# Mutating a minibinder against a DUF6166 domain-containing protein

The target is a DUF6166 domain-containing protein from Salinirubrum litoreum.

Target sequence: MYDENPTHRPPLTGYRGRYAHRHAIVERLPDRTRLSPARSRTLRTHSRGFEWGYAGSGPSQLGLAILLDYTRDEAVALDYYQAFTREVITGLDGTWELSTAEIDTVLRALGVTTPNRVTSRTAQERLDG

Starting binder sequence: MERLSDRETLRRLVELVFERNPHGSFFTNFRRVRALAKARGLPEDLFVEAYEEAYREYLRRRR

Predicted complex (target, then binder):
């Protein structure tokens, strides 16, 4: 379980990816807590770790992990992570930052309702979405 | 009235960036238009709206 709730943690402003000692590290901003692949891998396993800048299993795991973390909605994450990966993760390079405003814009363009609303209703209505 | 003119200006900016960068990633093109819009003092909410609208159309054409 998280050690803090939203009222005790600074609001999420984005994610940052970088390499350290050949290991990909993704962190939430501004608090720099590490985004682990563990939760997303439990939901759907593509890779043990994160990669970016191309289409493949590492990037797919990252796309799923970011969407799951950001939306807190498993159905939305499953429904849209492949498109999110294609449009966002494949375009990342080296060290990068990805703001919540940028994620919101991509998700709305893909047809996802904003994170303030539960979008599982839409995914539930499609079931296969 | 200014909002309507701003929407049209933003639509043209987005179209020009997409035309000049037909294979640009979402983030590269988004950031290009944002920089141009900011330099012109155009409202952030209208920029986001215009970009989303154009990007949906762009995706449709690229598929």
């Amino acid at each position: 379980m998280y050690d803090e709730n939203p009222t005790h943690r600074p609001p999420l402003t984005g994610y940052r990816g970088r390499y350290a000692h050949r290991h990909a590290i993704v962190e939430r901003l501004p608090d720099r807590t590490r985004l682990s692949p563990a939760r997303s891998r439990t939901l759907r396993t593509h890779s043990r770790g994160f990669e970016w800048g191309y289409a493949g299993s590492g990037p797919s795991q990252l796309g799923l992990a970011i969407l799951l973390d950001y939306t807190r909605d498993e159905a939305v994450a499953l429904d849209y992570y492949q498109a999110f990966t294609r449009e966002v993760i494949t375009g990342l390079d080296g060290t990068w930052e990805l703001s919540t405003a940028e994620i919101d814009t991509v998700l709305r363009a893909l047809g996802v309702t904003t994170p303030n609303r539960v979008t599982s209703r839409t995914a539930q209505e499609r079931l296969d979405g | 009235m200014e909002r309507l003119s701003d929407r049209e200006t933003l639509r043209r900016l987005v179209e020009l960036v997409f035309e000049r960068n037909p294979h640009g990633s979402f983030f590269t093109n988004f950031r290009r238009v944002r920089a141009l819009a900011k330099a012109r003092g155009l409202p952030e909410d209208l920029f986001v709206e215009a970009y989303e609208e154009a990007y949906r159309e762009y995706l449709r054409r690229r598929r």

All structures and changes in binding described here are computed predictions, and none has been checked by experiment.

1. In simulations of the complex, the F27H/Y55K/R63Q variant is predicted to bind less favorably than the starting design. The mutations put more polar side chains at binder positions 27 (helix 2) and 55 (helix 3) and remove a charge at the C-terminus. Neither design settles reliably on the target, so contacts cannot explain the difference. The starting design remains the current lead.

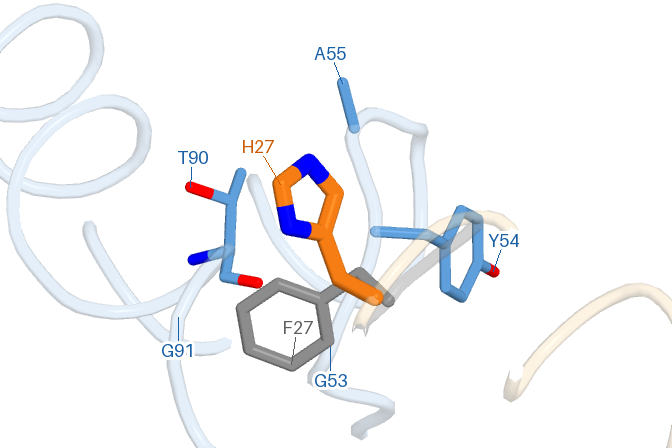
F27H near target Y54, T90 and G91, with the old binder overlaid on the new pose; in close-ups the old side chain is gray, the new one orange and target residues blue. Here and below, any dashes link polar atoms that lie close in one sampled model; the text counts only contacts that most of the models share.

2. F26L/F27Y seems, by prediction, to hurt binding. At the start of binder helix 2, one aromatic ring becomes aliphatic and its neighbor gains a hydroxyl. The binder's placement stays uncertain, and neither mutation is kept.

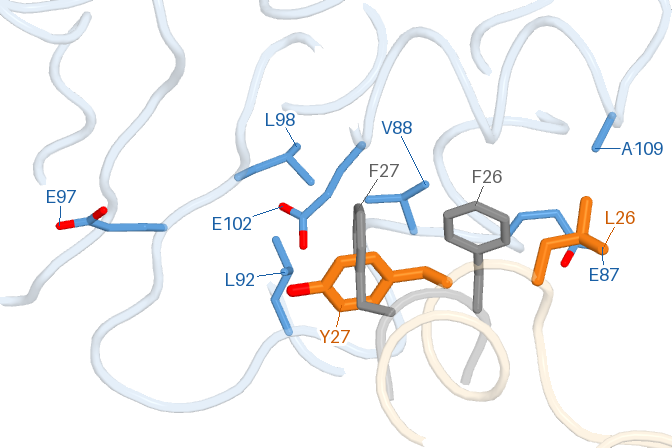
F27Y and F26L with target E87, V88, L92, L98 and A109.

3. As for S25F/F27P/R56L/L59E, the binder ends up with weaker predicted binding. It gains a ring in the loop before helix 2, loses the backbone NH at position 27 to proline, and changes charge along helix 3. Without a dependable pose, no cause can be assigned.

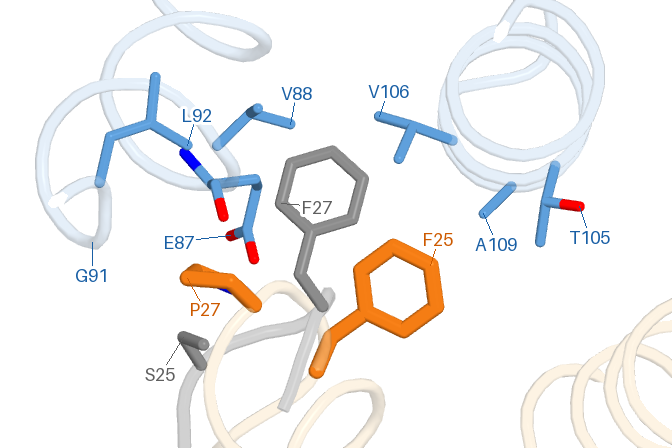
F27P and S25F with target E87, V88, G91, L92 and V106.

4. F26L/R31L may render the binder less potent than the current lead, according to the calculation. Both helix 2 positions become leucine, at the expense of a ring and a positive charge. The model again finds no well-defined complex, and the starting sequence stands.

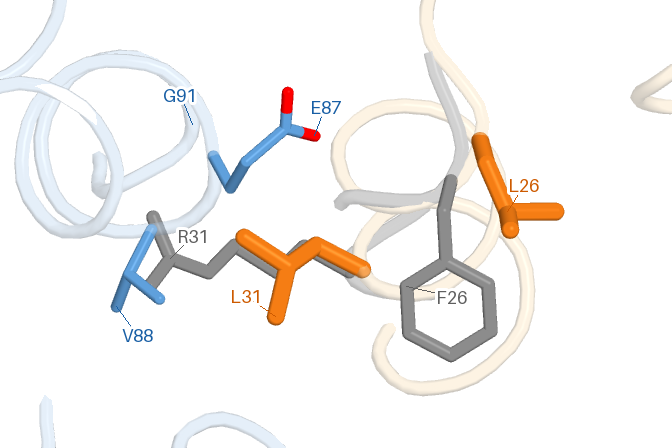
F26L and R31L near target E87, V88 and G91, with the old binder overlaid on the new pose.

5. In simulations, F27V/R34E/E52D/R56L is predicted to bind less favorably than the current lead. It shortens the binder's side chains at 27 and 52 and removes positive charge from helices 2 and 3. How it meets the target is unresolved, so the loss has no structural explanation.

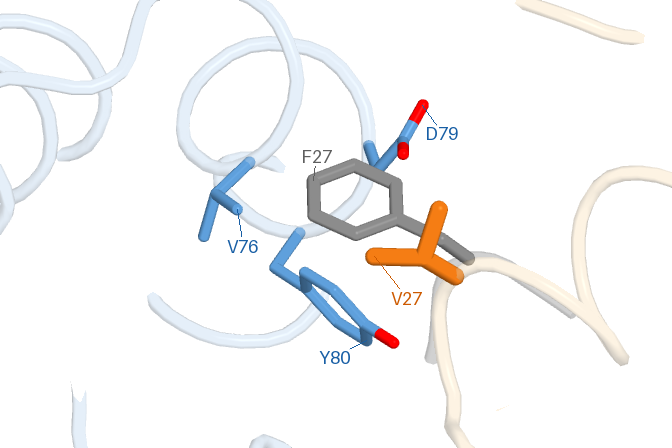
F27V near target V76, D79 and Y80, with the old binder overlaid on the new pose.

6. S25T/F27L is predicted to help binding greatly, and a well-defined complex appears. Binder T25 rests against target E87. Binder L27 makes a backbone-to-backbone hydrogen bond with that residue and nestles among target V88, L92 and L98. Leucine plausibly fits this hydrophobic patch better than the aromatic, shorter or cyclic residues tried earlier, although its effect cannot be separated from that of T25. This variant becomes the current lead.

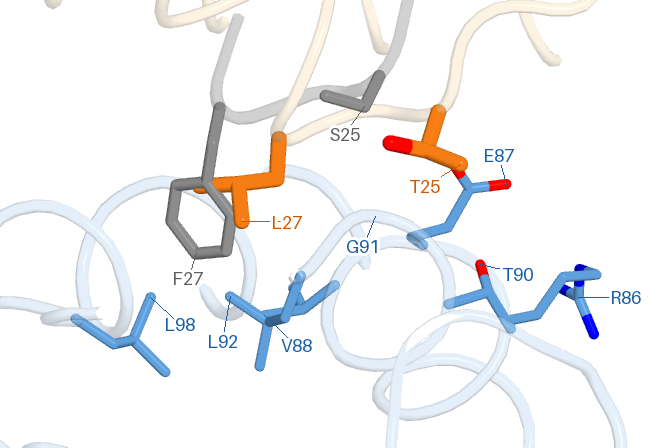
F27L and S25T with target E87, V88, G91, L92 and L98.

7. As for F26V/F30V/E52R/R56D, modelled binding ends up worse. In the current lead, binder F26 lies against target E87, T105 and V106, and F30 against target E102 and T105. V26 loses T105 and a backbone-to-backbone bond with E87, while V30 loses E102. In helix 3, R52 gives up the salt bridge to target R108, bringing like charges together, and D56 drops the hydrogen bond to that residue's backbone. The binder shifts, and the lost packing and charge pairing may both contribute.

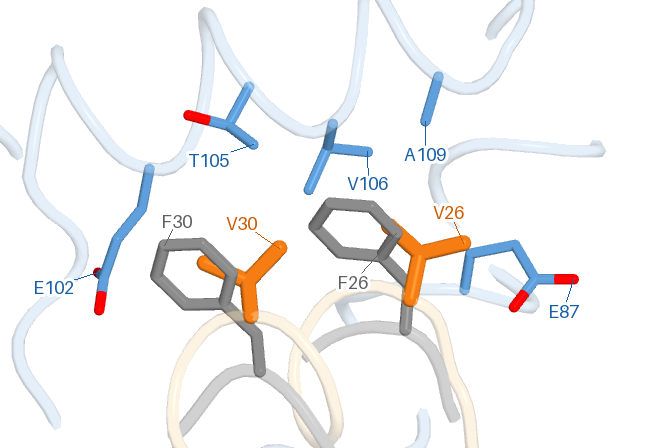
F26V and F30V with target E87, E102, T105 and V106.

8. F26Y/R31K/Y55E may leave the binder less potent, the prediction suggests. Binder Y26 adds a hydrogen bond to target T105 and reaches A109, but loses the backbone-to-backbone bond with E87. Binder R31 bonds to the backbone of target E97 and forms a salt bridge with E102, whereas K31 only grazes them. Arginine's broad guanidinium group probably serves both partners more easily than lysine's amine. Binder E55 also forfeits the tyrosine's hydrogen bond to target E87. The current lead stays.

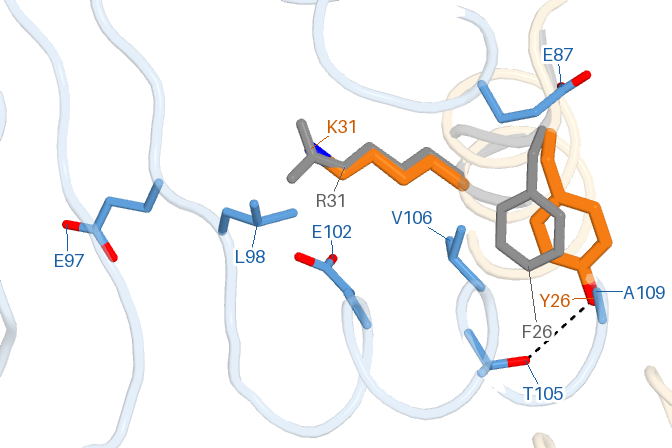
F26Y and R31K with target E87, E97, E102, T105 and A109.

9. In simulations, T25P/F26K/R31F/Y55Q is predicted to bind far less favorably than the current lead and has no trustworthy pose. The mutations replace binder T25, F26 and Y55, which all engage target E87, together with R31, the partner of target E97 and E102. A charge at the packed position 26 and a hydrocarbon ring facing acidic residues are both plausible liabilities, but the trial cannot distinguish them.

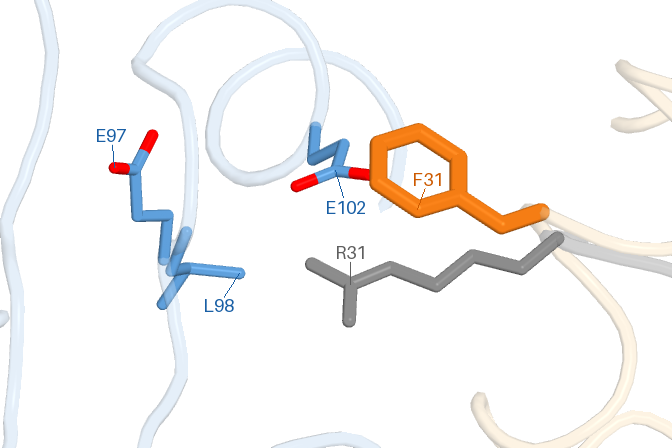
R31F near target E97, L98 and E102, with the variant overlaid on the earlier design's pose.

10. F30Y/E52I/Y55E appears in the model to help binding substantially. Binder I52 lies against target R108 and A109, and binder E49 takes over the salt bridge to R108 from the former E52. This suggests that position 52 can use a hydrophobic side chain while a neighbor pairs with the charge. Binder Y30 keeps target T105 but loses E102, E55 makes no lasting contact, and binder R34 and R56 also lose polar links. Contacts therefore explain the large gain only partly. All three mutations enter the current lead.

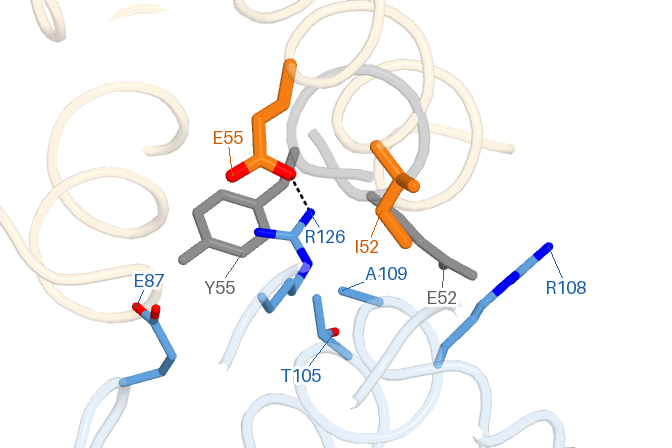
E52I and Y55E with target E87, T105, R108 and A109.

11. As for T25S/Y30M/V48D/I52F, the binder ends up binding worse in the prediction. Binder S25 loses the threonine's hydrogen bond to the backbone of target E87, while M30 touches both E102 and T105. In helix 3, D48 leaves target T105 and F52 leaves R108 and A109. The pose moves, and binder E55 replaces E49 as the partner of R108. An acid at 48 and a bulky ring at 52 may sit poorly against the target helix, and the variant is set aside.

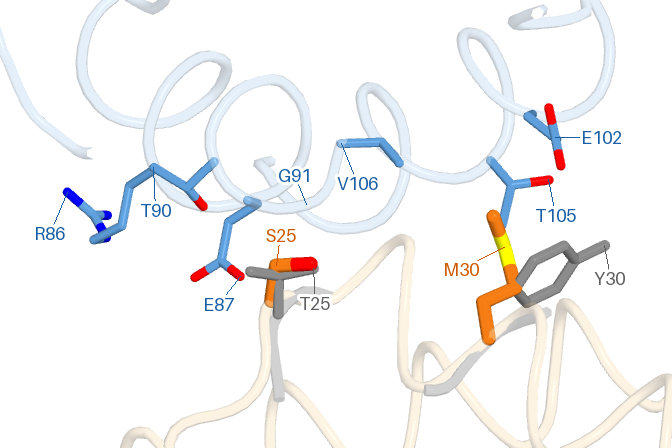
T25S and Y30M with target E87, E102, T105 and V106.

12. T28Q/A50V/E55W/R56Q is expected to make the binder more potent than the current lead. Binder W55 spreads over target E87, A109 and L110, where the glutamate had no steady partner, and its broad indole ring seems well suited to that surface. Binder Q28 keeps the threonine's contact with target G91 and adds a hydrogen bond to its backbone, while Q56 bonds to the backbone of target A109. Binder V50 stays clear of the target, and R34 regains its salt bridge to target E102. The mutations share the credit and are all carried forward.

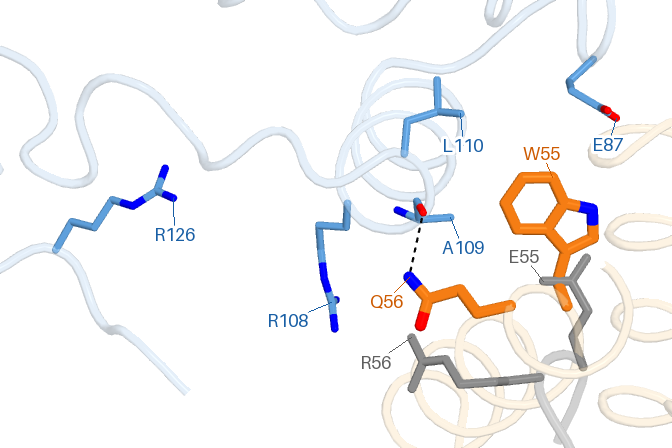
E55W and R56Q with target E87, R108, A109 and L110.

13. In simulations, L16E/H23D/F26A is predicted to bind less favorably than the current lead. Binder positions 16, in helix 1, and 23, in the following loop, have no stable target contact before or after. Binder A26 retains the backbone bonds to target E87 but cannot reach T105 or A109, and W55 loses target L110. Removal of the ring is the most visible cause, though the new acids could act indirectly.

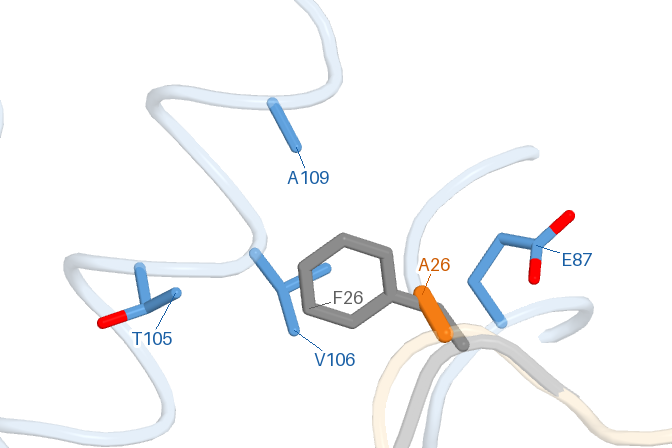
F26A with target E87, T105, V106 and A109.

14. F26A/D45A also seems to hurt computed binding. Binder position 45 in helix 3 stays off the target, and A26 again loses target T105 and A109. Binder Y30 picks up target E102 and Q56 adds contacts with target R108 and A109, apparently without making up the deficit.

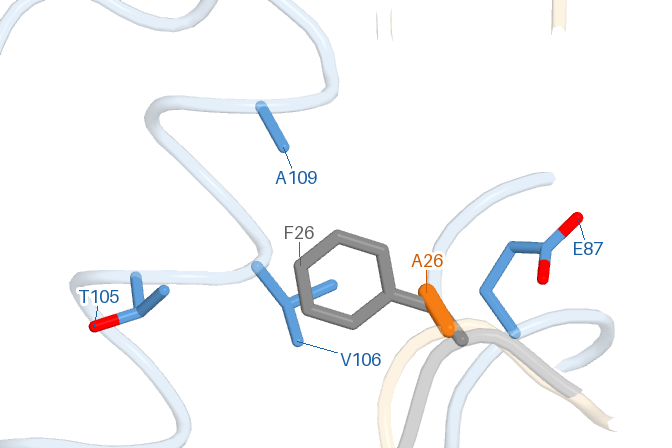
F26A beside target E87, T105, V106 and A109.

15. As for F26A/A39E, predicted binding again ends up weaker. Binder position 39 in helix 2 has no target partner, and A26 now loses target V106 as well as T105 and A109. F26A is never tested alone, but the same result with different companions away from the interface strongly suggests that the phenylalanine ring matters.

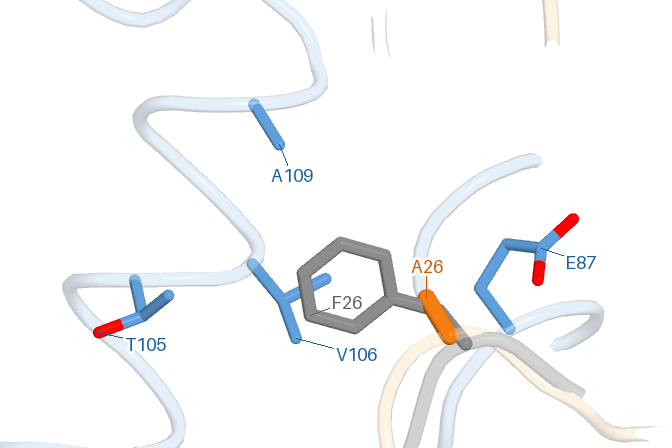
F26A in the setting of target E87, T105, V106 and A109.

16. F26I/V48L/E49Q/I52V may render the binder far less potent, as modelled. Binder I26 reaches target L110 but loses T105 and the backbone-to-backbone bond with E87, much as valine did. Binder L48 gains packing against target T105 and R108, while Q49 loses a faint contact with R108 and V52 loses T105. Binder W55 also separates from target E87 and L110. A β-branched residue at 26 may disturb the neighboring packing, though the size of the drop cannot be pinned on one mutation.

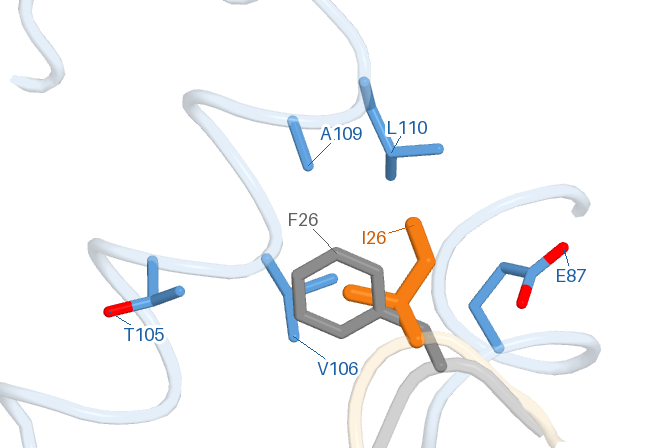
F26I with target E87, T105, V106, A109 and L110.

17. In simulations, T25S/F26Y/W55F is predicted to bind less favorably than the current lead. Binder S25 preserves the threonine's contacts, and Y26 adds hydrogen bonds to target T105 and V106. The smaller F55, however, keeps only target E87 and loses A109 and L110, while binder Q28 loses its bond to target G91. The extra hydrogen bonds apparently do not repay these losses, perhaps because burying a hydroxyl has its own cost.

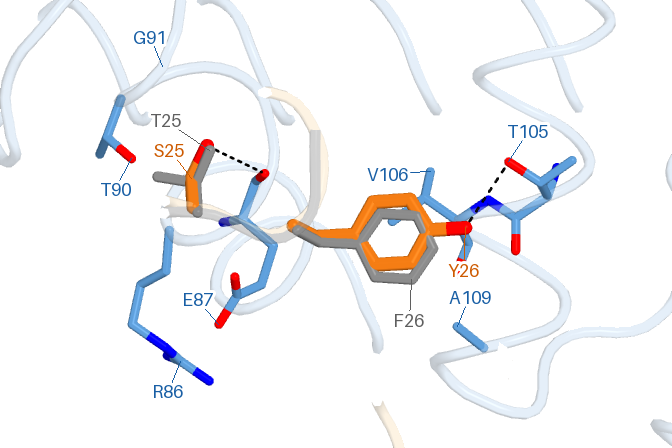
F26Y and T25S with target E87, T105, V106 and A109.

18. M1Q/T25N/Q28A/I52E is predicted to hurt binding. The binder's N-terminus remains away from the target, and N25 adds hydrogen bonds to target T90 and the backbone of R86. Binder A28, however, loses target G91 altogether. Binder E52 restores a salt bridge to target R108 but gives up A109, and W55 loses both A109 and L110. New polar links again seem a poor exchange for nonpolar packing, and the current lead is retained.

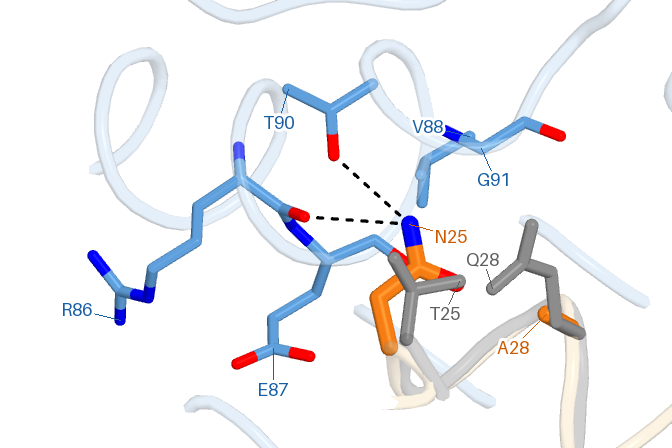
T25N and Q28A with target R86, E87, T90 and G91.

The best design overall is that of trial 12, which carries S25T/F27L/T28Q/F30Y/A50V/E52I/Y55W/R56Q relative to the start. It has a confidently modelled interface and is predicted to bind far better than the starting design.

Final binder sequence: MERLSDRETLRRLVELVFERNPHGTFLQNYRRVRALAKARGLPEDLFVEVYIEAWQEYLRRRR

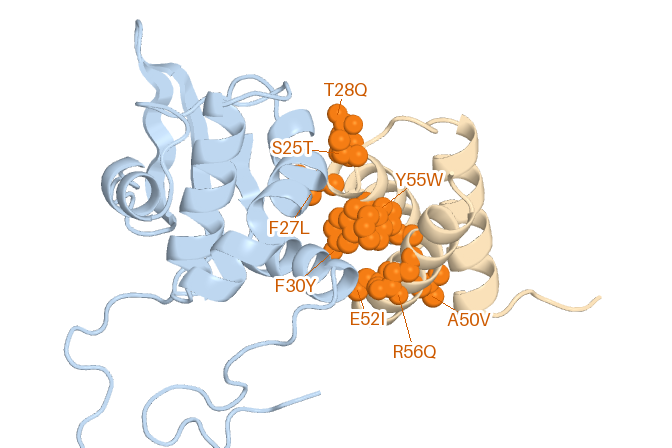
The whole final complex, with the target in pale blue, the binder in pale orange and side chains that differ from the start as orange spheres.

The predictions favor a binder that sets the start of helix 2 against target E87, held by hydrogen bonds from binder T25 and the backbones of F26 and L27. They favor phenylalanine at 26, to span target T105, V106 and A109, and leucine at 27, against target V88 and L98. From helix 3, they favor a medium aliphatic residue, I52, against target T105, R108 and A109, and a large aromatic, W55, covering target E87, A109 and L110.

Around this core, the preferred design places Y30 on target T105, R31 and R34 opposite target E102, and Q28 and Q56 where they bond to the backbones of target G91 and A109. Most of these preferences come from combined mutations, and the case for F26 is the strongest. The predictions argue against small, β-branched or charged residues at 26, replacing R31, shrinking W55, and trading hydrophobic packing for additional hydrogen bonds or salt bridges.